The target was a glutaredoxin domain-containing protein from Candidatus Comchoanobacteraceae, and the sequence used may be just one domain of it. The site lay along a helix and the loop that follows it, extending onto neighboring strands.

Target sequence: MSVKIVLYSKSHCPYCVYAANLLNDLNLSFEEVKLKNDYEAIQALVERTGMRTLPQIFINDQLIGGYDDLKGLHDSGELSKMVS

Starting antibody Fv: VH: DVQLQESGPSLVKPSQTLSLTCSVTGDSVTSRLWSWIRKFPGNRLEYMGFVSTEGRTGYNPSLKSRISITRDTSKNQYYLDLNSVTTEDTATYYCANNELDYWGQGTLVTVSA VL: DIVLTQSPATLSVTPGNSVSLSCRASQSVEEFLHWYQQKSHESPRLLIKYASRLASGIPSRFSGSGSGTDFTLSINSVETEDFGMYFCQQSDTNHLTFGGGTKLEIK

Computed backbone of the complex, before any changes:
């Protein structure tokens, strides 16, 4: 079974780019949802997560956090386990 | 049609825990992110923290070791606990939603010996 | 923390005149800047969201402008009911912060 990865992002967001690059470098497929000027979608995401910053990354419907969280999981080897 | 109402003690002694309740009507406590905000004497507003629809919490870093926000779905309420209060915690406390467009009426809590 | 600096601290105006209130952020908050009114003995009332979008039920004499670090709330033809405190608030970071407020009072 393939892993489901969703990356919520916006324009002018360096950490969103870093997150996408990390996933691409690891050959991990993901859906990117851009929230540019869709403030209702942004508020709906915040209602769920309480995070107001982007990116917000989900693996198998579980919130991982932002880029620093994704990178931390990668650096520790935990990301490799979650996506296998 | 969402209404929020704060309740709790108006006077708390230093070193005690300040405990407040927000009663939610017109919506479920699990259907939105809910917040606590306070206004100090002198009109300074401070965001304190939240509980999300999924039950996640997040707190103002300056309060992080002292604050807890919880909810009770059966009573349709959410709560603020602020430990180890001092006179500097004297403020009007508000409950509000995520977008901060629905506010309770506010409750003044005085911390005094 | 993002510091929001409002100026002036107090603004005296005769009803019928127009005013502008300033909010400056210590770093860019893009368009994630909102304006509130608070009258004596009332809870804050959202006026403007996302820098320039009028909140539901707010009179069109209120308007907002700006992006990044410099924001303005404008009130055309101030009415007597407009006197009170005005706060800006940013939501660009996880830690929401408010400005120190501008008091709008009758001249």
């Amino acid at each position: 079974m393939s892993v489901k990865i969703v990356l919520y992002s916006k324009s002018h967001c360096p950490y969103c780019v870093y997150a996408a690059n990390l996933l691409n470098d690891l050959n991990l497929s993901f859906e990117e949802v851009k929230l540019k000027n869709d403030y209702e979608a942004i508020q709906a995401l915040v209602e769920r997560t309480g995070m107001r910053t982007l990116p917000q990354i989900f693996i198998n419907d579980q919130l991982i956090g932002g880029y620093d969280d994704l990178k931390g999981l990668h650096d520790s080897g935990e990301l490799s386990k979650m996506v296998s | 049609d969402v209404q929020l109402q704060e309740s709790g003690p108006s006077l708390v002694k230093p070193s005690q825990t300040l405990s407040l309740t927000c009663s939610v009507t017109g919506d479920s406590v699990t259907s939105r992110l809910w917040s606590w905000i306070r206004k100090f004497p002198g009109n300074r507003l401070e965001y304190m923290g939240f509980v999300s629809t999924e039950g996640r919490t997040g707190y103002n870093p300056s309060l992080k070791s002292r604050i807890s926000i919880t909810r009770d779905t059966s009573k349709n309420q959410y709560y603020l606990d602020l430990n180890s209060v001092t006179t500097e915690d004297t403020a009007t406390y508000y409950c509000a939603n995520n977008e901060l467009d629905y506010w309770g009426q506010g409750t003044l809590v005085t911390v005094s010996a | 923390d993002i510091v929001l600096t409002q100026s002036p601290a107090t603004l005296s105006v005769t009803p019928g005149n127009s005013v502008s209130l300033s909010c400056r952020a210590s770093q860019s908050v893009e368009e994630f800047l909102h304006w509130y009114q608070q009258k004596s003995h009332e809870s804050p009332r959202l006026l403007i969201k996302y820098a320039s979008r009028l909140a539901s039920g707010i009179p069109s004499r209120f308007s907002g402008s700006g992006s990044g670090t410099d924001f303005t709330l404008s009130i055309n033809s101030v009415e007597t009911e407009d006197f009170g405190m005005y706060f800006c608030q940013q939501s660009d970071t996880n830690h929401l912060t408010f400005g120190g407020g501008t008091k709008l009072e009758i001249k």

Residues are numbered sequentially along each chain, not by an antibody numbering scheme. Those marked HC (heavy chain) or LC (light chain) belong to the binder, and unmarked ones to the target. The helix presented Tyr39, Gln43 and Val46 through Thr49, the loop ran from Gly50 to Thr53, and the strands supplied Phe58 and Leu63.

Every structure and effect described here was computed, so each is a prediction that no experiment has checked. Each mutant was built on, and compared with, the best design up to that point, called the parent sequence.

## HC Ser52Arg

Per the model, HC Ser52Arg probably impaired recognition of the target severely. In CDR-H2, the serine had hydrogen-bonded to the backbone of Arg48, while the mutant could not be placed on the target with confidence. A long arginine probably found too little room so close to the target's main chain.

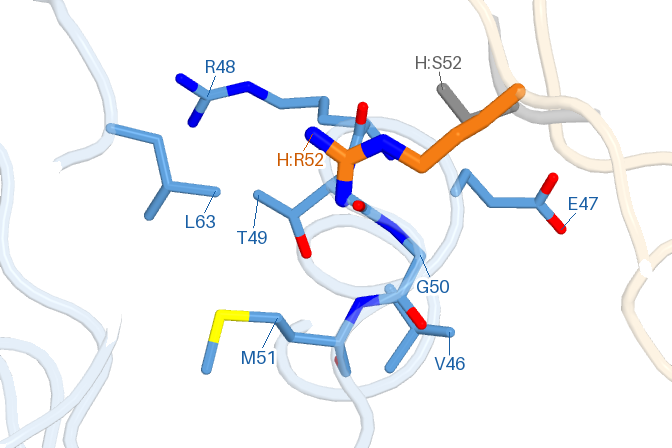
HC Ser52Arg laid onto the parent's pose near Arg48 and Thr49, with the old side chain gray, the new one orange and target residues blue. In every panel, a dashed line is a polar contact in that particular model; the text counts only contacts that most of the models share.

## HC Leu33Ile/Thr53Lys

After HC Leu33Ile/Thr53Lys, the binder showed a large predicted loss in affinity. HC Leu33, in CDR-H1, had rested against Val46 and Glu47 and formed a backbone hydrogen bond to Glu47. HC Thr53, in CDR-H2, had also packed against Glu47 and hydrogen-bonded to its backbone. No reliable pose emerged for the mutant. Either mutation could have disturbed this close fit, and their effects could not be separated.

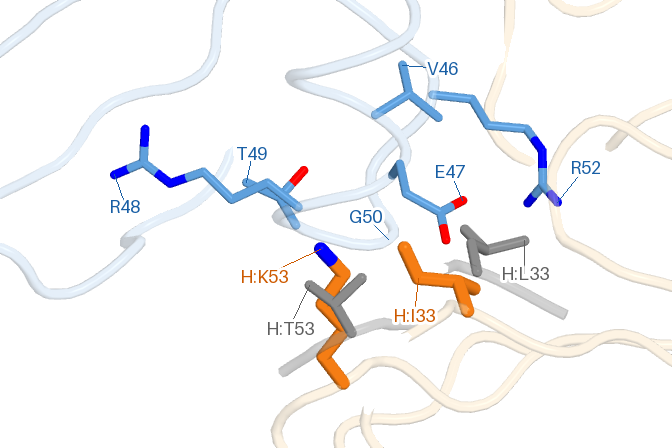
HC Leu33Ile/Thr53Lys, shown with Val46, Glu47 and Arg48.

## HC Asn98Ile

It seemed from the model that HC Asn98Ile was highly unfavorable to binding. This CDR-H3 asparagine had hydrogen-bonded to Gln43, Glu47 and Arg52, and without it the pose became uncertain. Isoleucine likely pushed a branched, greasy side chain among polar groups that it could not satisfy.

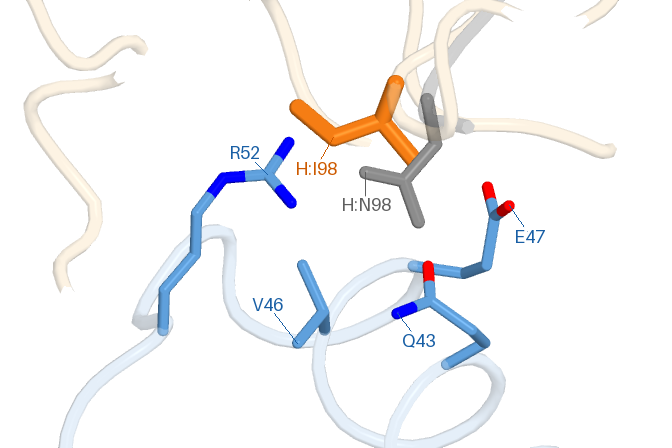
HC Asn98Ile laid onto the parent's pose, among Gln43, Val46, Glu47 and Arg52.

## HC Arg56Asn

Were the binder to take on HC Arg56Asn, the predicted result would be a loss of binding. The CDR-H2 arginine had lain against Thr49 and Leu63. Asparagine made a hydrogen bond to the Thr49 backbone but gave up that packing, which suggested that covering this surface was worth more than the new bond.

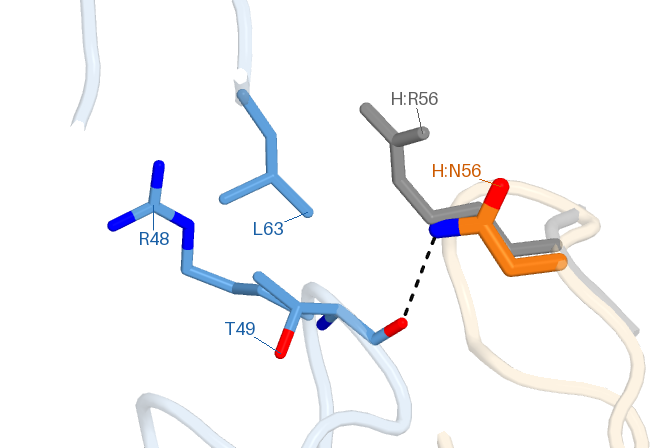
HC Arg56Asn beside Arg48, Thr49 and Leu63.

## LC Arg53Asn

LC Arg53Asn was predicted to be neutral for binding. The arginine, in CDR-L2, had only grazed Tyr39, and asparagine made no lasting contact. There was apparently little to lose at this edge of the interface.

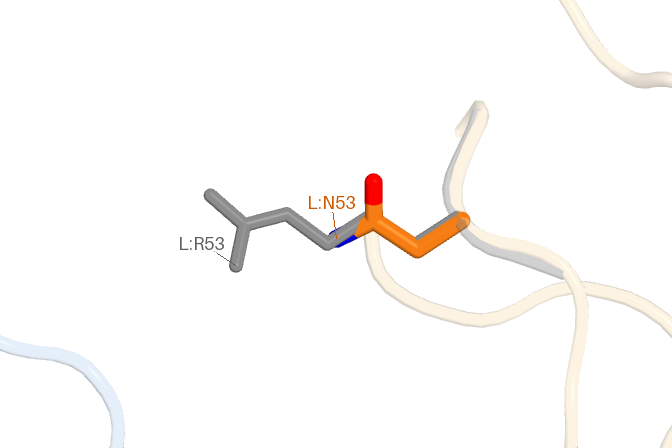
LC Arg53Asn, with the parent laid onto the mutant's pose and no target residue close enough to draw.

## LC Asn94Tyr

According to the model, LC Asn94Tyr probably did serious harm to recognition of the target. The CDR-L3 asparagine had hydrogen-bonded to the backbone of Arg52, and the mutant had no dependable pose. An aromatic ring was likely too bulky to sit so near the target's loop.

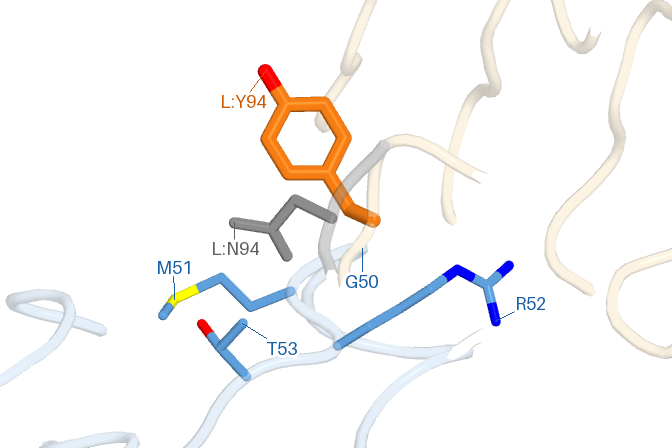
LC Asn94Tyr laid onto the parent's pose, next to the loop from Gly50 to Thr53.

## HC Trp34Arg

After HC Trp34Arg, the binder showed a computed gain in affinity, and this mutant became the parent sequence. Neither side chain at this CDR-H1 position touched the target consistently, so the contacts did not explain the gain. An indirect effect on the loop carrying HC Leu33 was possible, but only a guess.

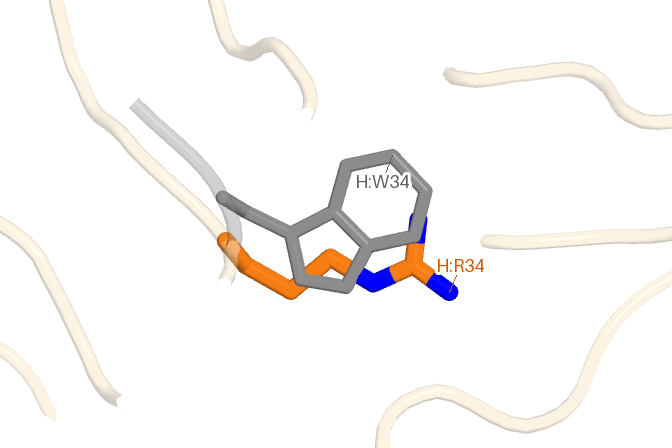
HC Trp34Arg, with no target residue near enough to be drawn.

## HC Glu54Trp/LC Tyr50Val

Placed in the parent sequence, HC Glu54Trp/LC Tyr50Val seemed inconsequential for predicted binding and was not kept. In CDR-H2, tryptophan gave up the glutamate's salt bridge with Arg48, but still packed against that residue and also reached Phe58. In CDR-L2, valine stayed against Tyr39 but lacked the tyrosine's hydrogen bond to Gln43.

Elsewhere, HC Arg56 gained a hydrogen bond to the Thr49 backbone, and HC Glu99 gained one to Tyr39. The gains and losses may simply have canceled.

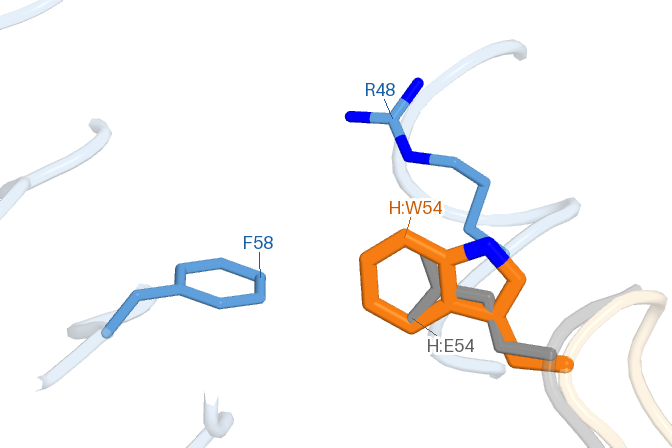
HC Glu54Trp with Arg48 and Phe58.

## HC Ser52Asn/LC Asn94Asp

If the binder took on HC Ser52Asn/LC Asn94Asp, the expected result would be weaker binding. Locally, little looked amiss: LC Asp94 kept the hydrogen bond to the Arg52 backbone, and HC Asn52 bonded to the backbone of Glu47 as well as Arg48.

However, HC Glu54 lost its packing and salt bridge with Arg48, and HC Arg56 came away from Thr49. The larger residue at HC 52 may have displaced its CDR-H2 neighbors, though neither mutation was tested alone.

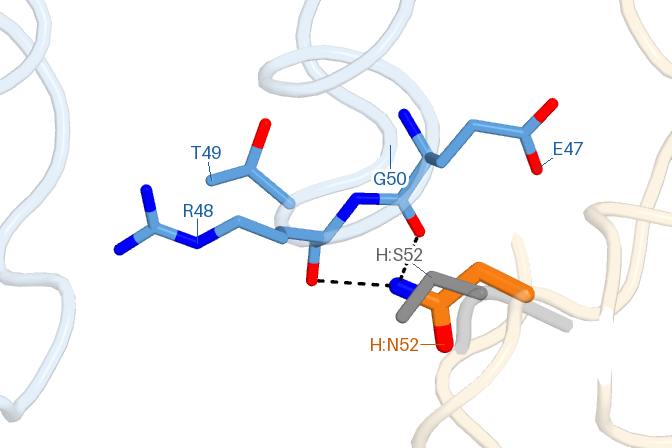
HC Ser52Asn alongside Glu47, Arg48, Thr49 and Gly50.

## LC Tyr50Arg/Asp92Ser

LC Tyr50Arg/Asp92Ser was favorable for predicted binding, and both mutations entered the parent sequence. LC Arg50 packed against Tyr39 as the tyrosine had, but without the hydrogen bond to Gln43. In CDR-L3, LC Ser92 only brushed Thr53, like the aspartate before it. Meanwhile, LC Arg53 lost the packing on Tyr39 and the salt bridge with Glu40 that it had made in this parent.

These contacts offered no clear reason for the gain. Arginine can stack well on an aromatic ring, and the pair made the light chain more positive, but neither mutation could be credited individually.

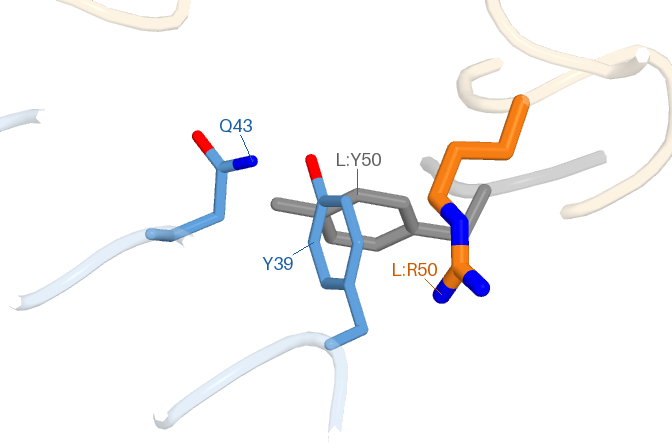
LC Tyr50Arg near Tyr39 and Gln43.

## HC Arg56Tyr/LC Ser91Asp

Per the model, HC Arg56Tyr/LC Ser91Asp probably enhanced recognition of the target, and the pair was carried forward. HC Tyr56 preserved the packing on Thr49 and Leu63 and added a hydrogen bond to the Leu63 backbone. In CDR-L3, where serine had hardly reached Arg52, LC Asp91 packed against it and formed a salt bridge. HC Glu54 also gained a main-chain hydrogen bond with Arg48.

Both mutations made chemical sense, although their shares of the gain were unknown. Tyrosine supplied the broad surface that asparagine had lacked at HC 56, and aspartate gave the target's arginine an opposite charge.

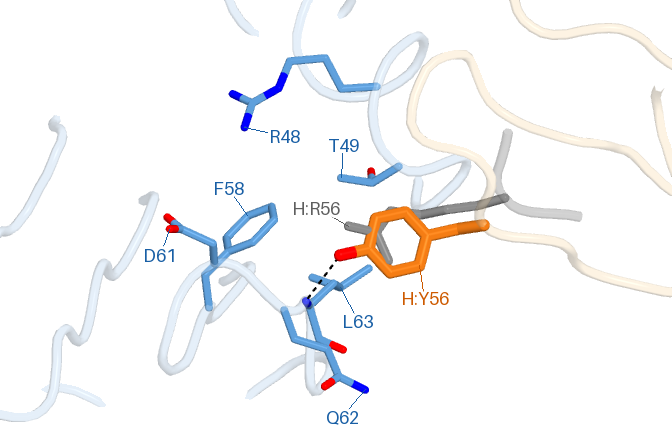
HC Arg56Tyr with Thr49, Phe58, Gln62 and Leu63.

## HC Asn98Gly

After HC Asn98Gly, predicted affinity was on a par with the parent sequence, which stayed in place. Glycine lost the asparagine's packing and hydrogen bond with Glu47 but bonded to Arg52 through its backbone. HC Glu99 ended up near the like-charged Glu47.

Since removing the side chain was tolerated, the earlier loss with isoleucine probably reflected its bulk or greasiness more than missing hydrogen bonds, though the two mutants had different parents.

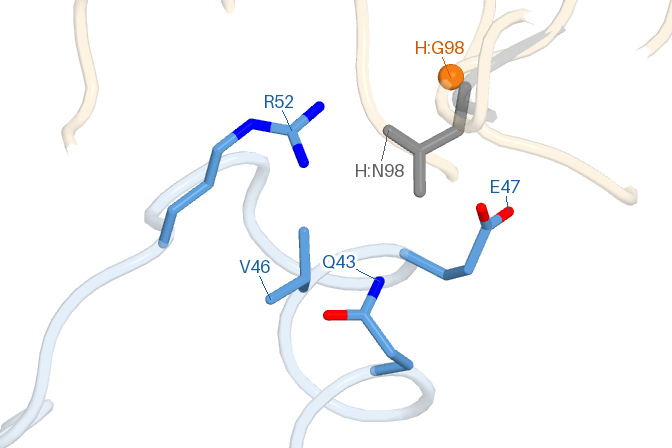
HC Asn98Gly among Gln43, Val46, Glu47 and Arg52.

## HC Thr53Tyr

In the parent sequence, HC Thr53Tyr appeared strongly unfavorable to modeled binding. Threonine had nestled against Glu47 and hydrogen-bonded to its backbone, whereas the mutant gave no trustworthy pose. Together with the earlier mutant carrying lysine here, this suggested that large side chains fit poorly against this part of the helix.

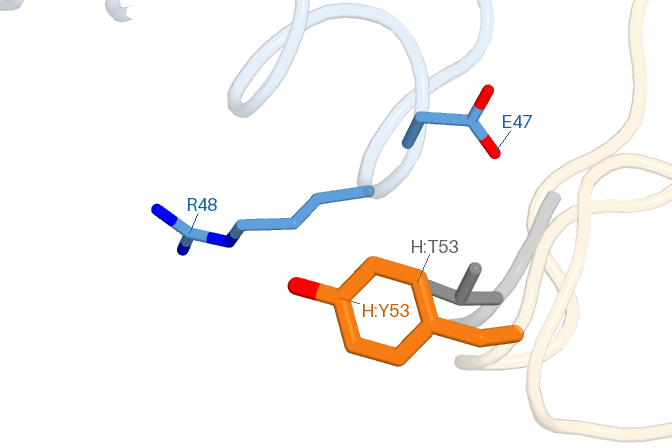
HC Thr53Tyr laid onto the parent's pose, beside Glu47 and Arg48.

## LC Thr93Asn/Asn94Ser

Were the binder to adopt LC Thr93Asn/Asn94Ser, the model would expect essentially no change in binding, and the pair was not kept. LC 93 only skimmed Arg52 with either side chain, while LC Ser94 retained the hydrogen bond to its backbone. A small polar residue apparently sufficed where tyrosine had not fitted.

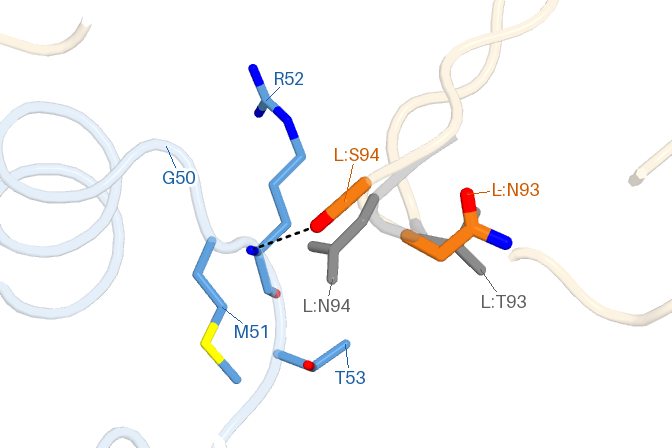
LC Thr93Asn/Asn94Ser by Gly50, Met51, Arg52 and Thr53.

## LC Phe32Tyr

LC Phe32Tyr was neutral for computed binding, leaving the parent sequence unchanged. Both rings packed against Tyr39 from CDR-L1, and the added hydroxyl found no partner on the target.

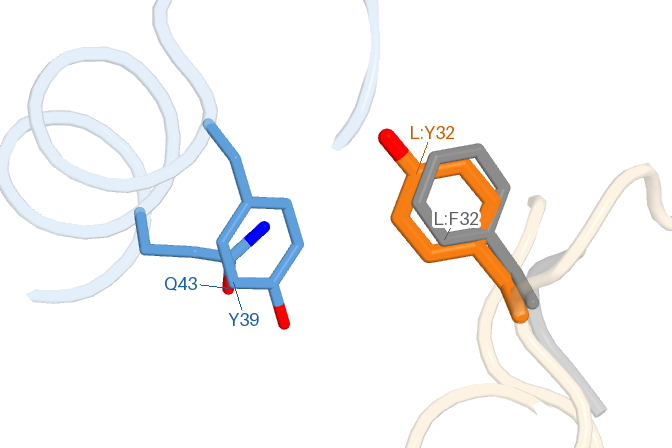
LC Phe32Tyr with Tyr39 and Gln43.

## The resulting design

The best design carried HC Trp34Arg/Arg56Tyr and LC Tyr50Arg/Ser91Asp/Asp92Ser. It was predicted to bind far better than the starting antibody, with a confidently modeled interface.

Final sequence: VH: DVQLQESGPSLVKPSQTLSLTCSVTGDSVTSRLRSWIRKFPGNRLEYMGFVSTEGYTGYNPSLKSRISITRDTSKNQYYLDLNSVTTEDTATYYCANNELDYWGQGTLVTVSA VL: DIVLTQSPATLSVTPGNSVSLSCRASQSVEEFLHWYQQKSHESPRLLIKRASRLASGIPSRFSGSGSGTDFTLSINSVETEDFGMYFCQQDSTNHLTFGGGTKLEIK

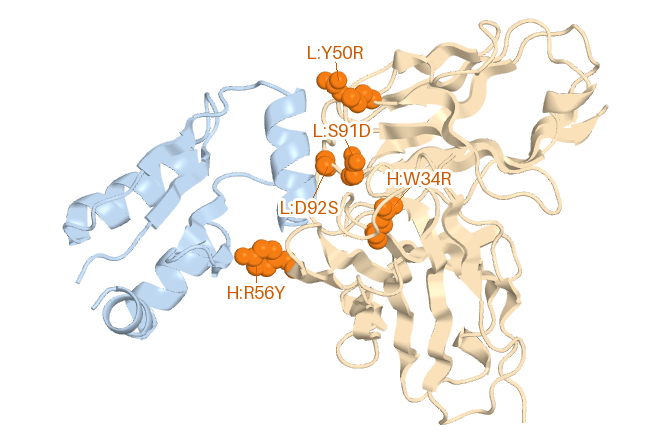
The whole final complex, with the target pale blue, the binder pale orange and side chains that differ from the start as orange spheres.

## What this target wants

The predictions favored a close fit around Glu47 and Arg48, made by leucine at HC 33, serine at HC 52 and threonine at HC 53, largely through backbone hydrogen bonds. HC Glu54 paired with Arg48, although a mutant with tryptophan there held level. Beyond the helix, HC Phe50 covered Gly50, and HC 56 suited a large side chain such as tyrosine that could span Thr49 and Leu63.

Around Arg52, the favored arrangement was aspartate at LC 91, asparagine or serine at LC 94, leucine at LC 96, and asparagine or glycine at HC 98. Tyr39 was covered by either aromatic residue tried at LC 32 and by arginine at LC 50. Arginine was also favored at HC 34, for no visible reason.

The predictions argued against large side chains at HC 52, HC 53 and LC 94, a branched hydrophobic one at HC 98, and a short one at HC 56. They also cautioned against gaining a hydrogen bond at the cost of packing.